Fitting a nanobody to a charged, patchy surface on HicB

A surface that mixes charged side chains with small nonpolar patches poses a chemical problem: a binder must cover the greasy parts without stranding the charges beside them. The site considered here belongs to a type II toxin-antitoxin system HicB family antitoxin from Campylobacter cuniculorum, and the binder is a 115-residue nanobody. All structures and outcomes below are model predictions, not experimental results.

Target sequence: MKKGQKYYTSLPYKMIVQKIEKSKYNEEEFVAFYKEYPKITGIGKSEVKAITELKKAFKEFIEQCLKNNVEIKEPILKEKKVKVMILMRQNTLKRIGEKVSNRSKFLDLAANYILDRGINLETD

Starting nanobody: QVQLQESGGGLVQAGGSLRLSCAVSGIIFSYSVHYWYRQAPGKQRELVAIIRSFGRTKYADSAKGRFTISRDNTKNTVYLQMDNLKPEDTAVYYCNALEGGYHYWGQGTQVTVSS

The two are predicted to dock like this:
């Protein structure tokens, strides 16, 4: 549970670096940010400067979160799939199969739909 | 999506002062990048000031020494303090946030400086 600065800075956050609109008074041409934390921004005249500023800002962000016991979200990786055995009525499986070709995917989406919305099902 | 709302504009005599406020939806971090722009009638929108990570600031030549950009992360607000105002500063002032590589704009607040 006690993950530190080094742990979070080693995670594979997705860095995006791109050119931004140049103006008469704005010499900064590049922006860098992590997909998971788009509000933490580095800008600079070069990609390297933008990235350097982003990394410094992110390190400080992690430091403040750890100091204040604020949860730091981790990068969204492809979720690990686990094989499980469940009992289900045969007719329910048939009805699913008539609608979709991938039963596991359907069940996962349906379950997350219920869970995400806090829908209360009577299971007892 | 970031939403920005400017306030604090109005009519002021030359030599006077105003402080513009920009309420930003969501959390402002000390690492966020925010801008003030202005647009006078019939002219192109121009940059006034930038505040970026760690409170670093940059100003257009017309604003240096007179205007100060700042932010208060606890209030999710970005400010533009404008001192020693001149008639040439008359414009609609826009707050801007850079998030995820995109610029988000407020609706603007009118500043009018009379001689």
């Amino acid at each position: 549970m006690k993950k530190g600065q080094k742990y979070y800075t080693s995670l594979p956050y997705k860095m995006i670096v791109q050119k931004i609109e140049k103006s008469k008074y704005n010499e900064e041409e590049f922006v860098a940010f992590y997909k998971e934390y788009p509000k933490i921004t580095g800008i600079g005249k070069s990609e390297v400067k933008a990235i350097t500023e982003l990394k410094k800002a992110f390190k400080e962000f992690i430091e403040q979160c750890l100091k204040n016991n604020v949860e730091i979200k981790e990068p969204i990786l492809k979720e690990k799939k686990v094989k499980v055995m469940i009992l289900m009525r045969q007719n329910t499986l048939k009805r699913i199969g008539e609608k979709v070709s991938n039963r596991s995917k359907f069940l996962d989406l349906a379950a997350n739909y219920i869970l995400d919305r806090g829908i209360n099902l009577e299971t007892d | 999506q970031v939403q920005l709302q400017e306030s604090g504009g109005g009519l002021v005599q030359a030599g006077g002062s105003l402080r513009l406020s920009c309420a930003v939806s969501g959390i402002i971090f000390s690492y966020s990048v925010h801008y003030w722009y202005r647009q006078a009638p019939g002219k192109q929108r121009e940059l006034v000031a930038i505040i970026r990570s760690f409170g670093r600031t940059k100003y257009a030549d017309s604003a240096k020494g007179r205007f100060t950009i700042s932010r208060d992360n606890t209030k999710n607000t970005v400010y533009l303090q404008m001192d020693n105002l001149k008639p040439e500063d008359t414009a609609v002032y826009y707050c801007n946030a850079l998030e995820g590589g995109y610029h988000y704009w407020g609706q603007g607040t009118q500043v009018t400086v009379s001689s």

Numbering is sequential along each chain, not by an antibody scheme. Changes are always in the binder, and each mutant is built on and compared with the running best, initially the starting nanobody.

1. Q: In CDR1, Y31 lies against target I40, E60 and F61. In CDR2, F54 covers target K56, A57 and E60, while H103 in CDR3 has no steady contact. Is predicted binding preserved, improved or reduced following Y to F at position 31, F to V at 54 and H to R at 103?

A: Improved, and all three carry forward. Binder F31 keeps its backbone hydrogen bond to target T41 and adds A57, V54 rests on target E53, K56 and A57, and R103 finds no steady partner. Dropping the hydroxyl may suit the largely nonpolar patch, though no change is tested alone.

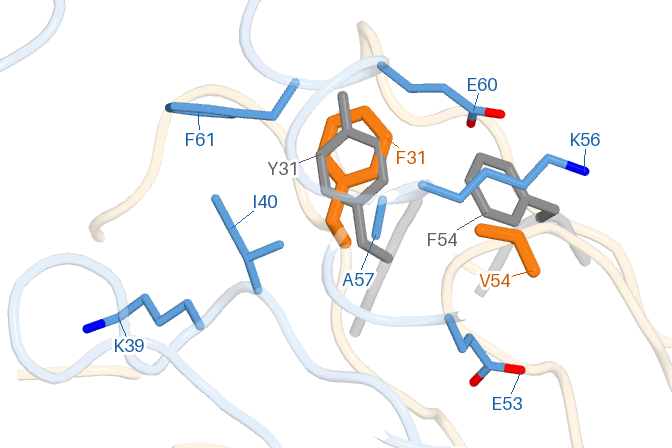
Y to F at 31 and F to V at 54 near target I40, A57 and F61, with old side chains gray, new ones orange and target residues blue. In every panel, a dashed line is a polar contact in that particular model; the description keeps to bonds found in a majority of the models.

2. Q: Binder F31 sits on that patch, while in CDR3, L98 touches target I20 and V31 and G101 grazes target Q18, V31 and F33. Do F to Y at position 31, L to F at 98 and G to H at 101 give the target a stronger predicted partner?

A: No, a far weaker one, with no reliable pose. The starting nanobody docks with Y31, so added bulk in CDR3 is the likelier cause.

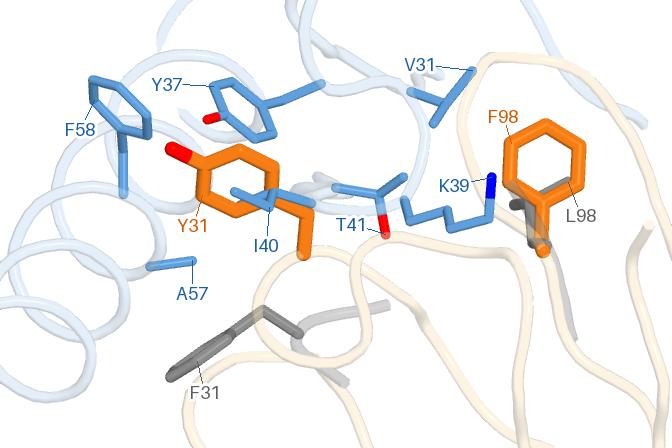
F to Y at 31 and L to F at 98, near target V31, I40 and T41.

3. Q: Binder S32 in CDR1 shares a backbone hydrogen bond with target K39. Is S to F at position 32 a predicted gain-of-affinity substitution?

A: No, it reduces predicted affinity. The ring leans on K39 but the hydrogen bond disappears, apparently a poor trade.

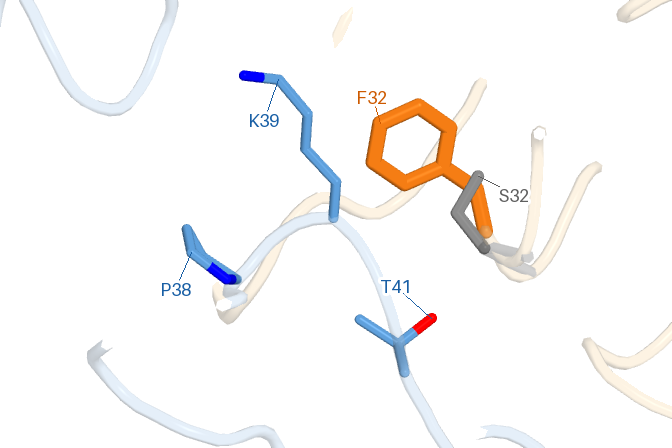
S to F at 32, beside target P38, K39 and T41.

4. Q: Binder F31 and V54 press on the target helix, Y35 brushes target N26, and G100 in CDR3 bonds backbone to backbone with target P38. Do F to L at position 31, Y to F at 35, V to G at 54 and G to M at 100 leave predicted binding intact?

A: No, they severely impair it, and no dependable pose emerges. Lost packing at 31 and 54 or crowding at 100 could each be responsible.

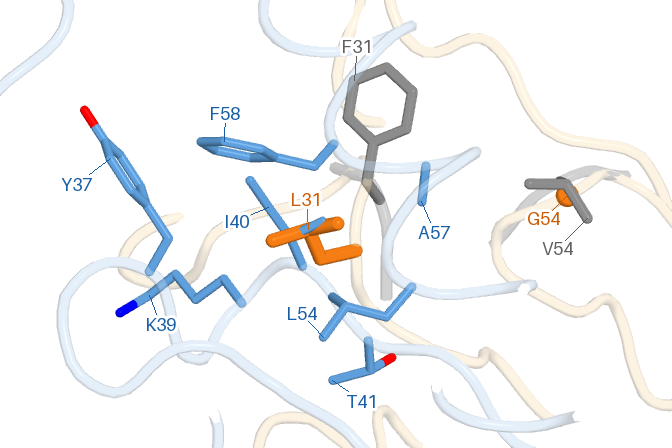
F to L at 31 and V to G at 54, near target I40, T41 and A57.

5. Q: Binder I50 in CDR2 only skims target N26. Does I to V at position 50 bring about stronger predicted binding?

A: No; it roughly matches the running best, which keeps I50. Valine makes no steady contact, suggesting the missing methyl contributes little.

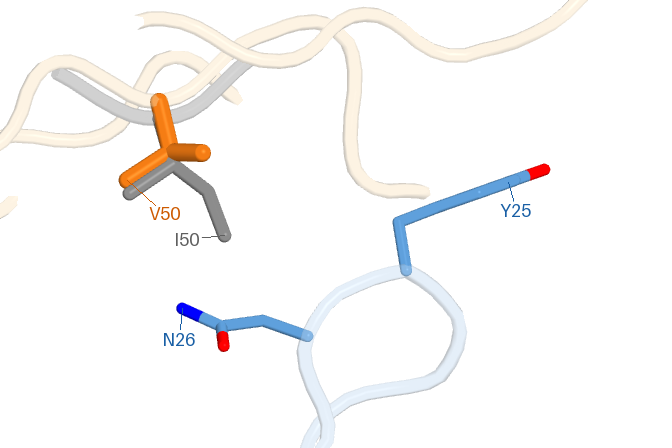
I to V at 50, near target Y25 and N26.

6. Q: Binder E99 in CDR3 lies along target K39. Would E to Q at position 99 disrupt predicted binding?

A: Yes, badly, leaving no credible pose. Glutamine keeps the shape but loses the charge, so attraction to K39 probably matters, although the running best shows no salt bridge there.

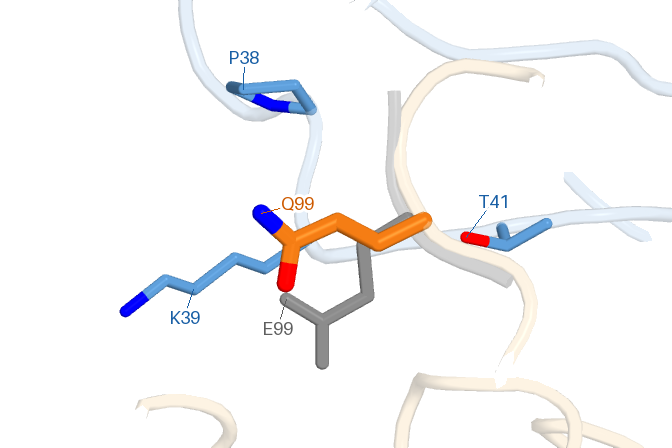
E to Q at 99, beside target P38, K39 and T41.

7. Q: In CDR2, R52 forms salt bridges with target E28 and E53 and contacts I43, R56 grazes target E53, and T57 has no steady partner. Binder G101 just reaches target Q18, V31 and F33. Is predicted binding preserved, improved or reduced following R to S at position 52, R to T at 56, T to I at 57 and G to P at 101?

A: Improved, and all four carry forward. Binder S52 and T56 both hydrogen-bond to target E53, P101 rests on target F33, and I57 stays clear. Binder Y35 also gains a hydrogen bond to target E29. Short hydroxyl side chains may hold E53 more economically than flexible arginines, and proline may steady CDR3, but the credit cannot be divided.

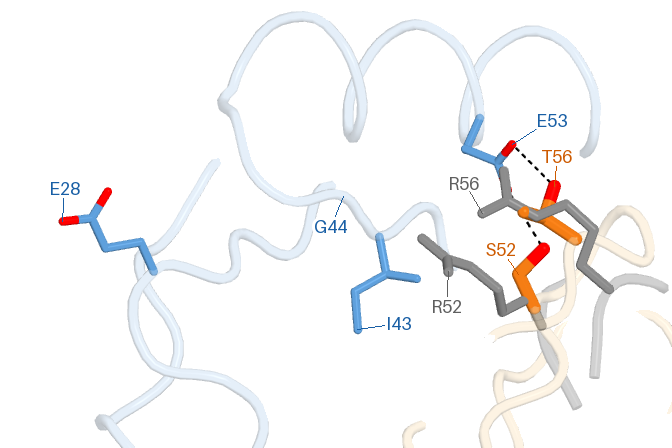
R to S at 52 and R to T at 56, near target E28, I43 and E53.

8. Q: The backbone of binder G100 hydrogen-bonds to target P38 and T41. Does G to A at position 100 give the target a stronger predicted partner?

A: No, a much weaker one that cannot be placed reliably. Since one methyl is enough, the loop probably needs glycine's close approach or its unusual backbone angles.

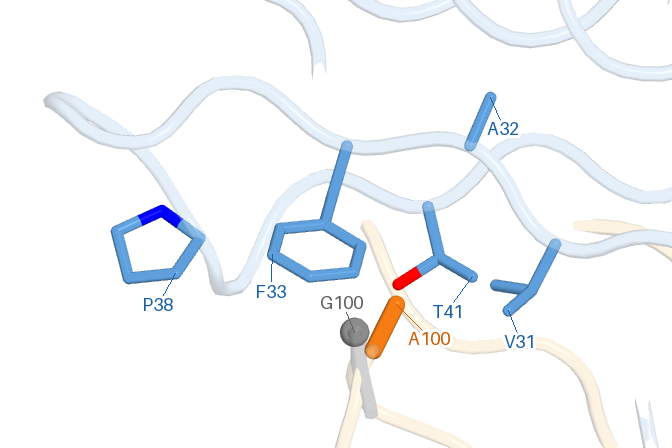
G to A at 100, near target F33, P38 and T41.

9. Q: Binder I50 brushes target E29, S52 bonds to target E53, and S53 bonds to the backbone of target T41. Do I to Y at position 50, S to R at 52 and S to Q at 53 make a predicted gain-of-affinity combination?

A: No, predicted affinity falls steeply and the pose becomes uncertain. Larger side chains may spoil the short hydrogen bonds, though earlier designs accommodate R52.

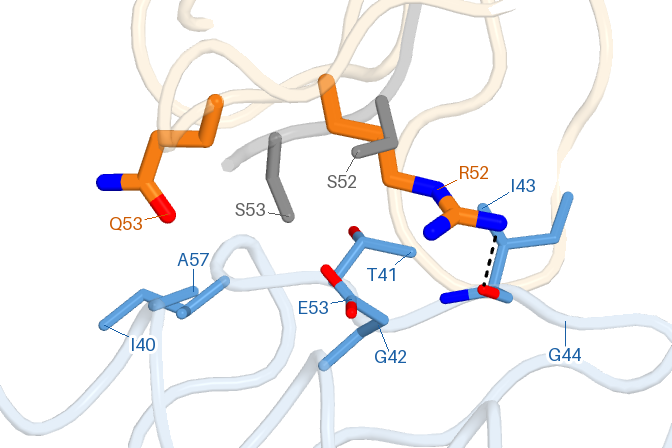
S to R at 52 and S to Q at 53, near target T41, I43 and E53.

10. Q: Binder V33 in CDR1 covers target T41 and I43, K58 in CDR2 grazes target K45, and G100 bonds to target P38 and T41. Do V to E at position 33, K to A at 58 and G to L at 100 leave predicted binding intact?

A: No, it deteriorates sharply, with no trustworthy pose. Losing the glycine could suffice, and a carboxylate against I43 may add to the cost.

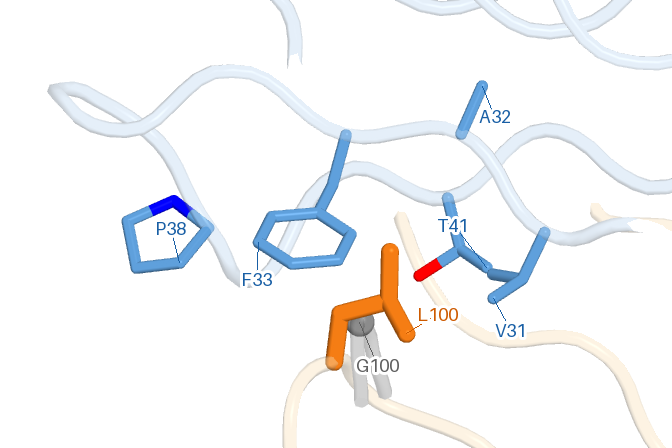
G to L at 100, near target F33, P38 and T41.

11. Q: Binder V33 sits on target T41 and I43, I50 skims target E29, V54 meets target K56 and A57, and Y59 has no steady contact. Do V to L at position 33, I to F at 50, V to L at 54 and Y to L at 59 bring about stronger predicted binding?

A: No, it weakens greatly and no pose is convincing. Three positions grow at once, so crowding is plausible.

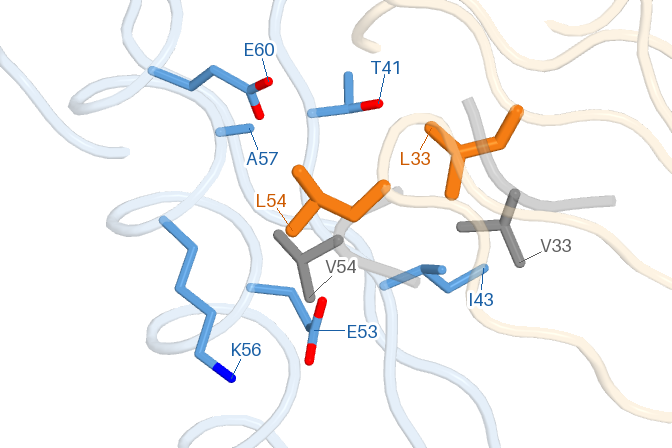
V to L at 33 and 54, near target T41, I43, K56 and A57.

12. Q: Binder P101 rests on target F33. Would P to G at position 101 disrupt predicted binding?

A: Yes, severely, with no settled pose. Glycine gives up side-chain packing and probably loosens the loop. Earlier designs dock with G101, so the cost seems to depend on the other changes made since.

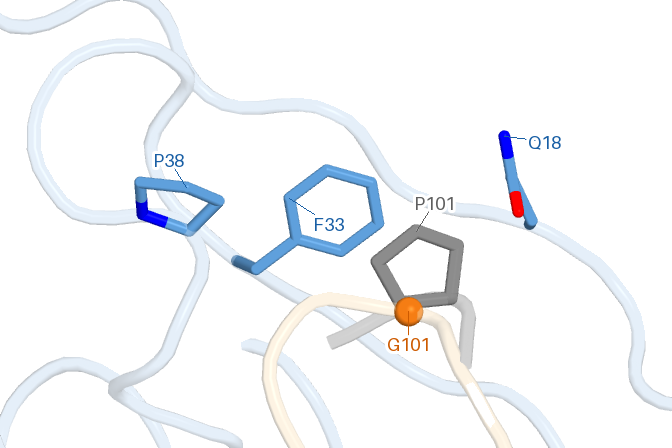
P to G at 101, near target Q18, F33 and P38.

13. Q: Binder Y35 hydrogen-bonds to target E29, S53 to target T41, and G100 to target P38 and T41. Is predicted binding preserved, improved or reduced following Y to W at position 35, S to P at 53 and G to R at 100?

A: Greatly reduced, and the pose shifts. Binder W35 moves onto target I43 and P53 onto target K39, while R100 lies on target V31 and F33, near the like charge of R117. Binder F31 loses its bond to T41 too, so the new packing apparently cannot replace the hydrogen bonds around that residue.

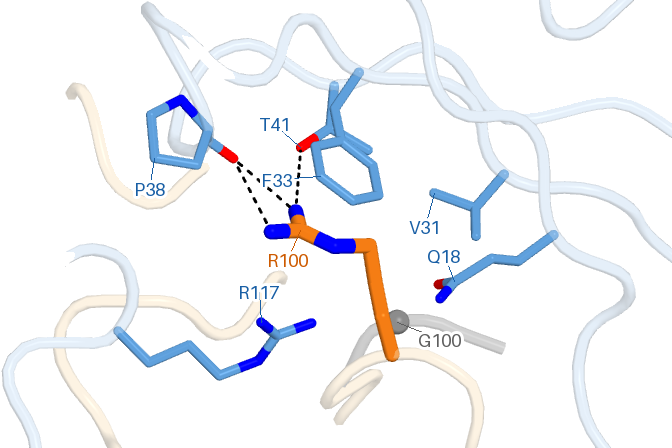
G to R at 100, near target V31, F33, P38 and R117.

14. Q: Binder V54 touches target K56 and A57. Does V to F at position 54 give the target a stronger predicted partner?

A: No, a far weaker one, lacking a reliable pose. The starting nanobody carries F54, so the ring may be too large only for the remodelled CDR2.

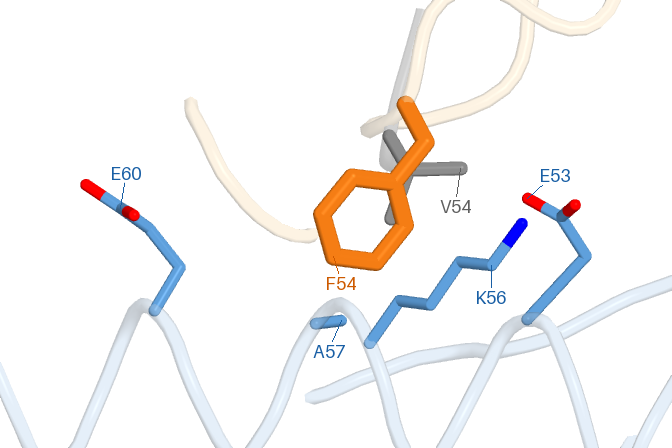
V to F at 54, beside target E53, K56, A57 and E60.

15. Q: With binder V54 still on target K56 and A57, is V to A at position 54 a predicted gain-of-affinity substitution?

A: No, it markedly reduces predicted affinity. Alanine keeps K56 but loses A57. Binder Y35 also loses its bond to target E29, although K58 gains a salt bridge to target E28. Valine seems to be the size this version of the loop needs.

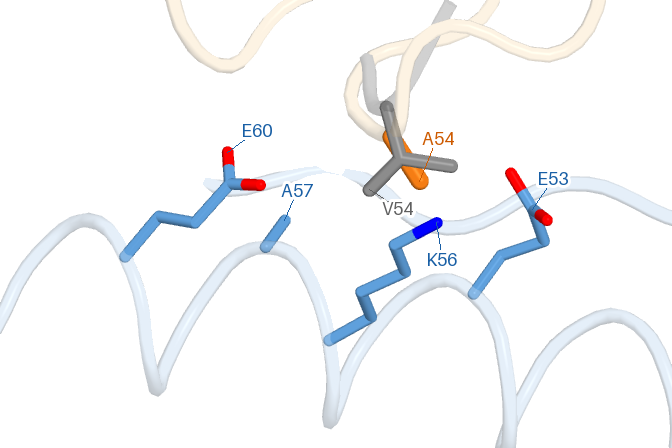
V to A at 54, beside target E53, K56, A57 and E60.

16. Q: Binder K58 just brushes target K45. Does K to E at position 58 leave predicted binding intact?

A: Yes, and it improves it, so E58 carries forward. It forms a salt bridge with K45, presumably turning mild repulsion into attraction.

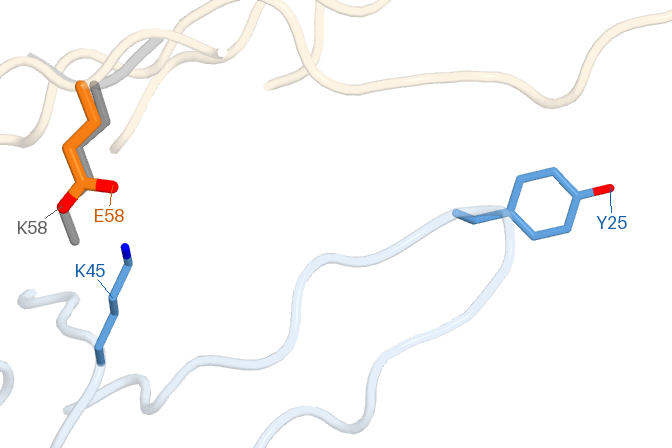
K to E at 58, near target Y25 and K45.

17. Q: In CDR1, I28 touches target K39 and H34 has no steady contact, while P101 sits on target F33. Do I to F at position 28, H to L at 34 and P to Q at 101 bring about stronger predicted binding?

A: Yes, stronger binding is predicted, and all three are kept. Binder F28 spans target K39, I40 and F61, Q101 still contacts target F33, and L34 has no steady partner. Binder R45 gains target Y25, while the E58 salt bridge and a hydrogen bond from R103 to target N26 are lost. The ring's wider coverage may explain the gain, but it is not tested alone.

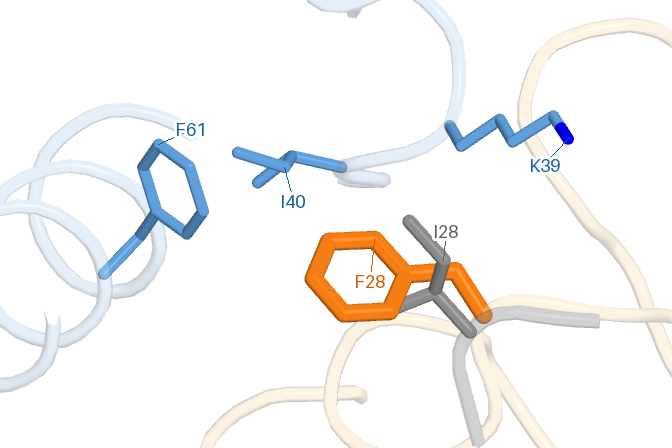
I to F at 28, against target K39, I40 and F61.

This last mutant is the best overall, with a confidently modelled interface and predicted binding far better than the start.

Final nanobody: QVQLQESGGGLVQAGGSLRLSCAVSGIFFSFSVLYWYRQAPGKQRELVAIISSVGTIEYADSAKGRFTISRDNTKNTVYLQMDNLKPEDTAVYYCNALEGQYRYWGQGTQVTVSS

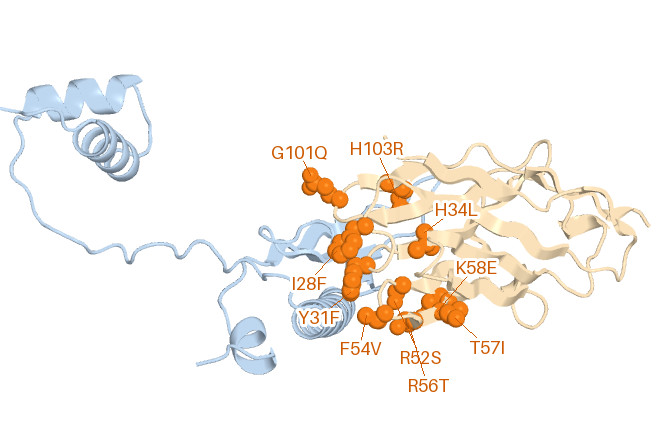
The final complex, with the target pale blue, the binder pale orange and side chains that differ from the start as orange spheres.

What does this target want? The predictions favor phenylalanines at binder 28 and 31 over target I40 and F61, and compact nonpolar side chains nearby: V33 on target T41 and I43, V54 on target K56 and A57, and L98 on target V31 and T41. They favor short hydroxyl side chains in CDR2, with S52 and T56 holding target E53 and S53 reaching the T41 backbone. At the edge, binder Y35 bonds to target E29, and framework Y37, R45 and W105 surround target Y25. Many of these preferences rest on grouped changes or on the final pose alone.

Single changes give firmer support to an acid at binder 99 beside target K39, glycine at 100, valine at 54 and glutamate over lysine at 58, although that salt bridge does not persist. Position 101 accepts proline or glutamine against target F33. The predictions disfavor a side chain at 100, neutralizing 99, a bulky ring at 32 and, once CDR2 is remodelled, resizing 54 or returning 101 to glycine.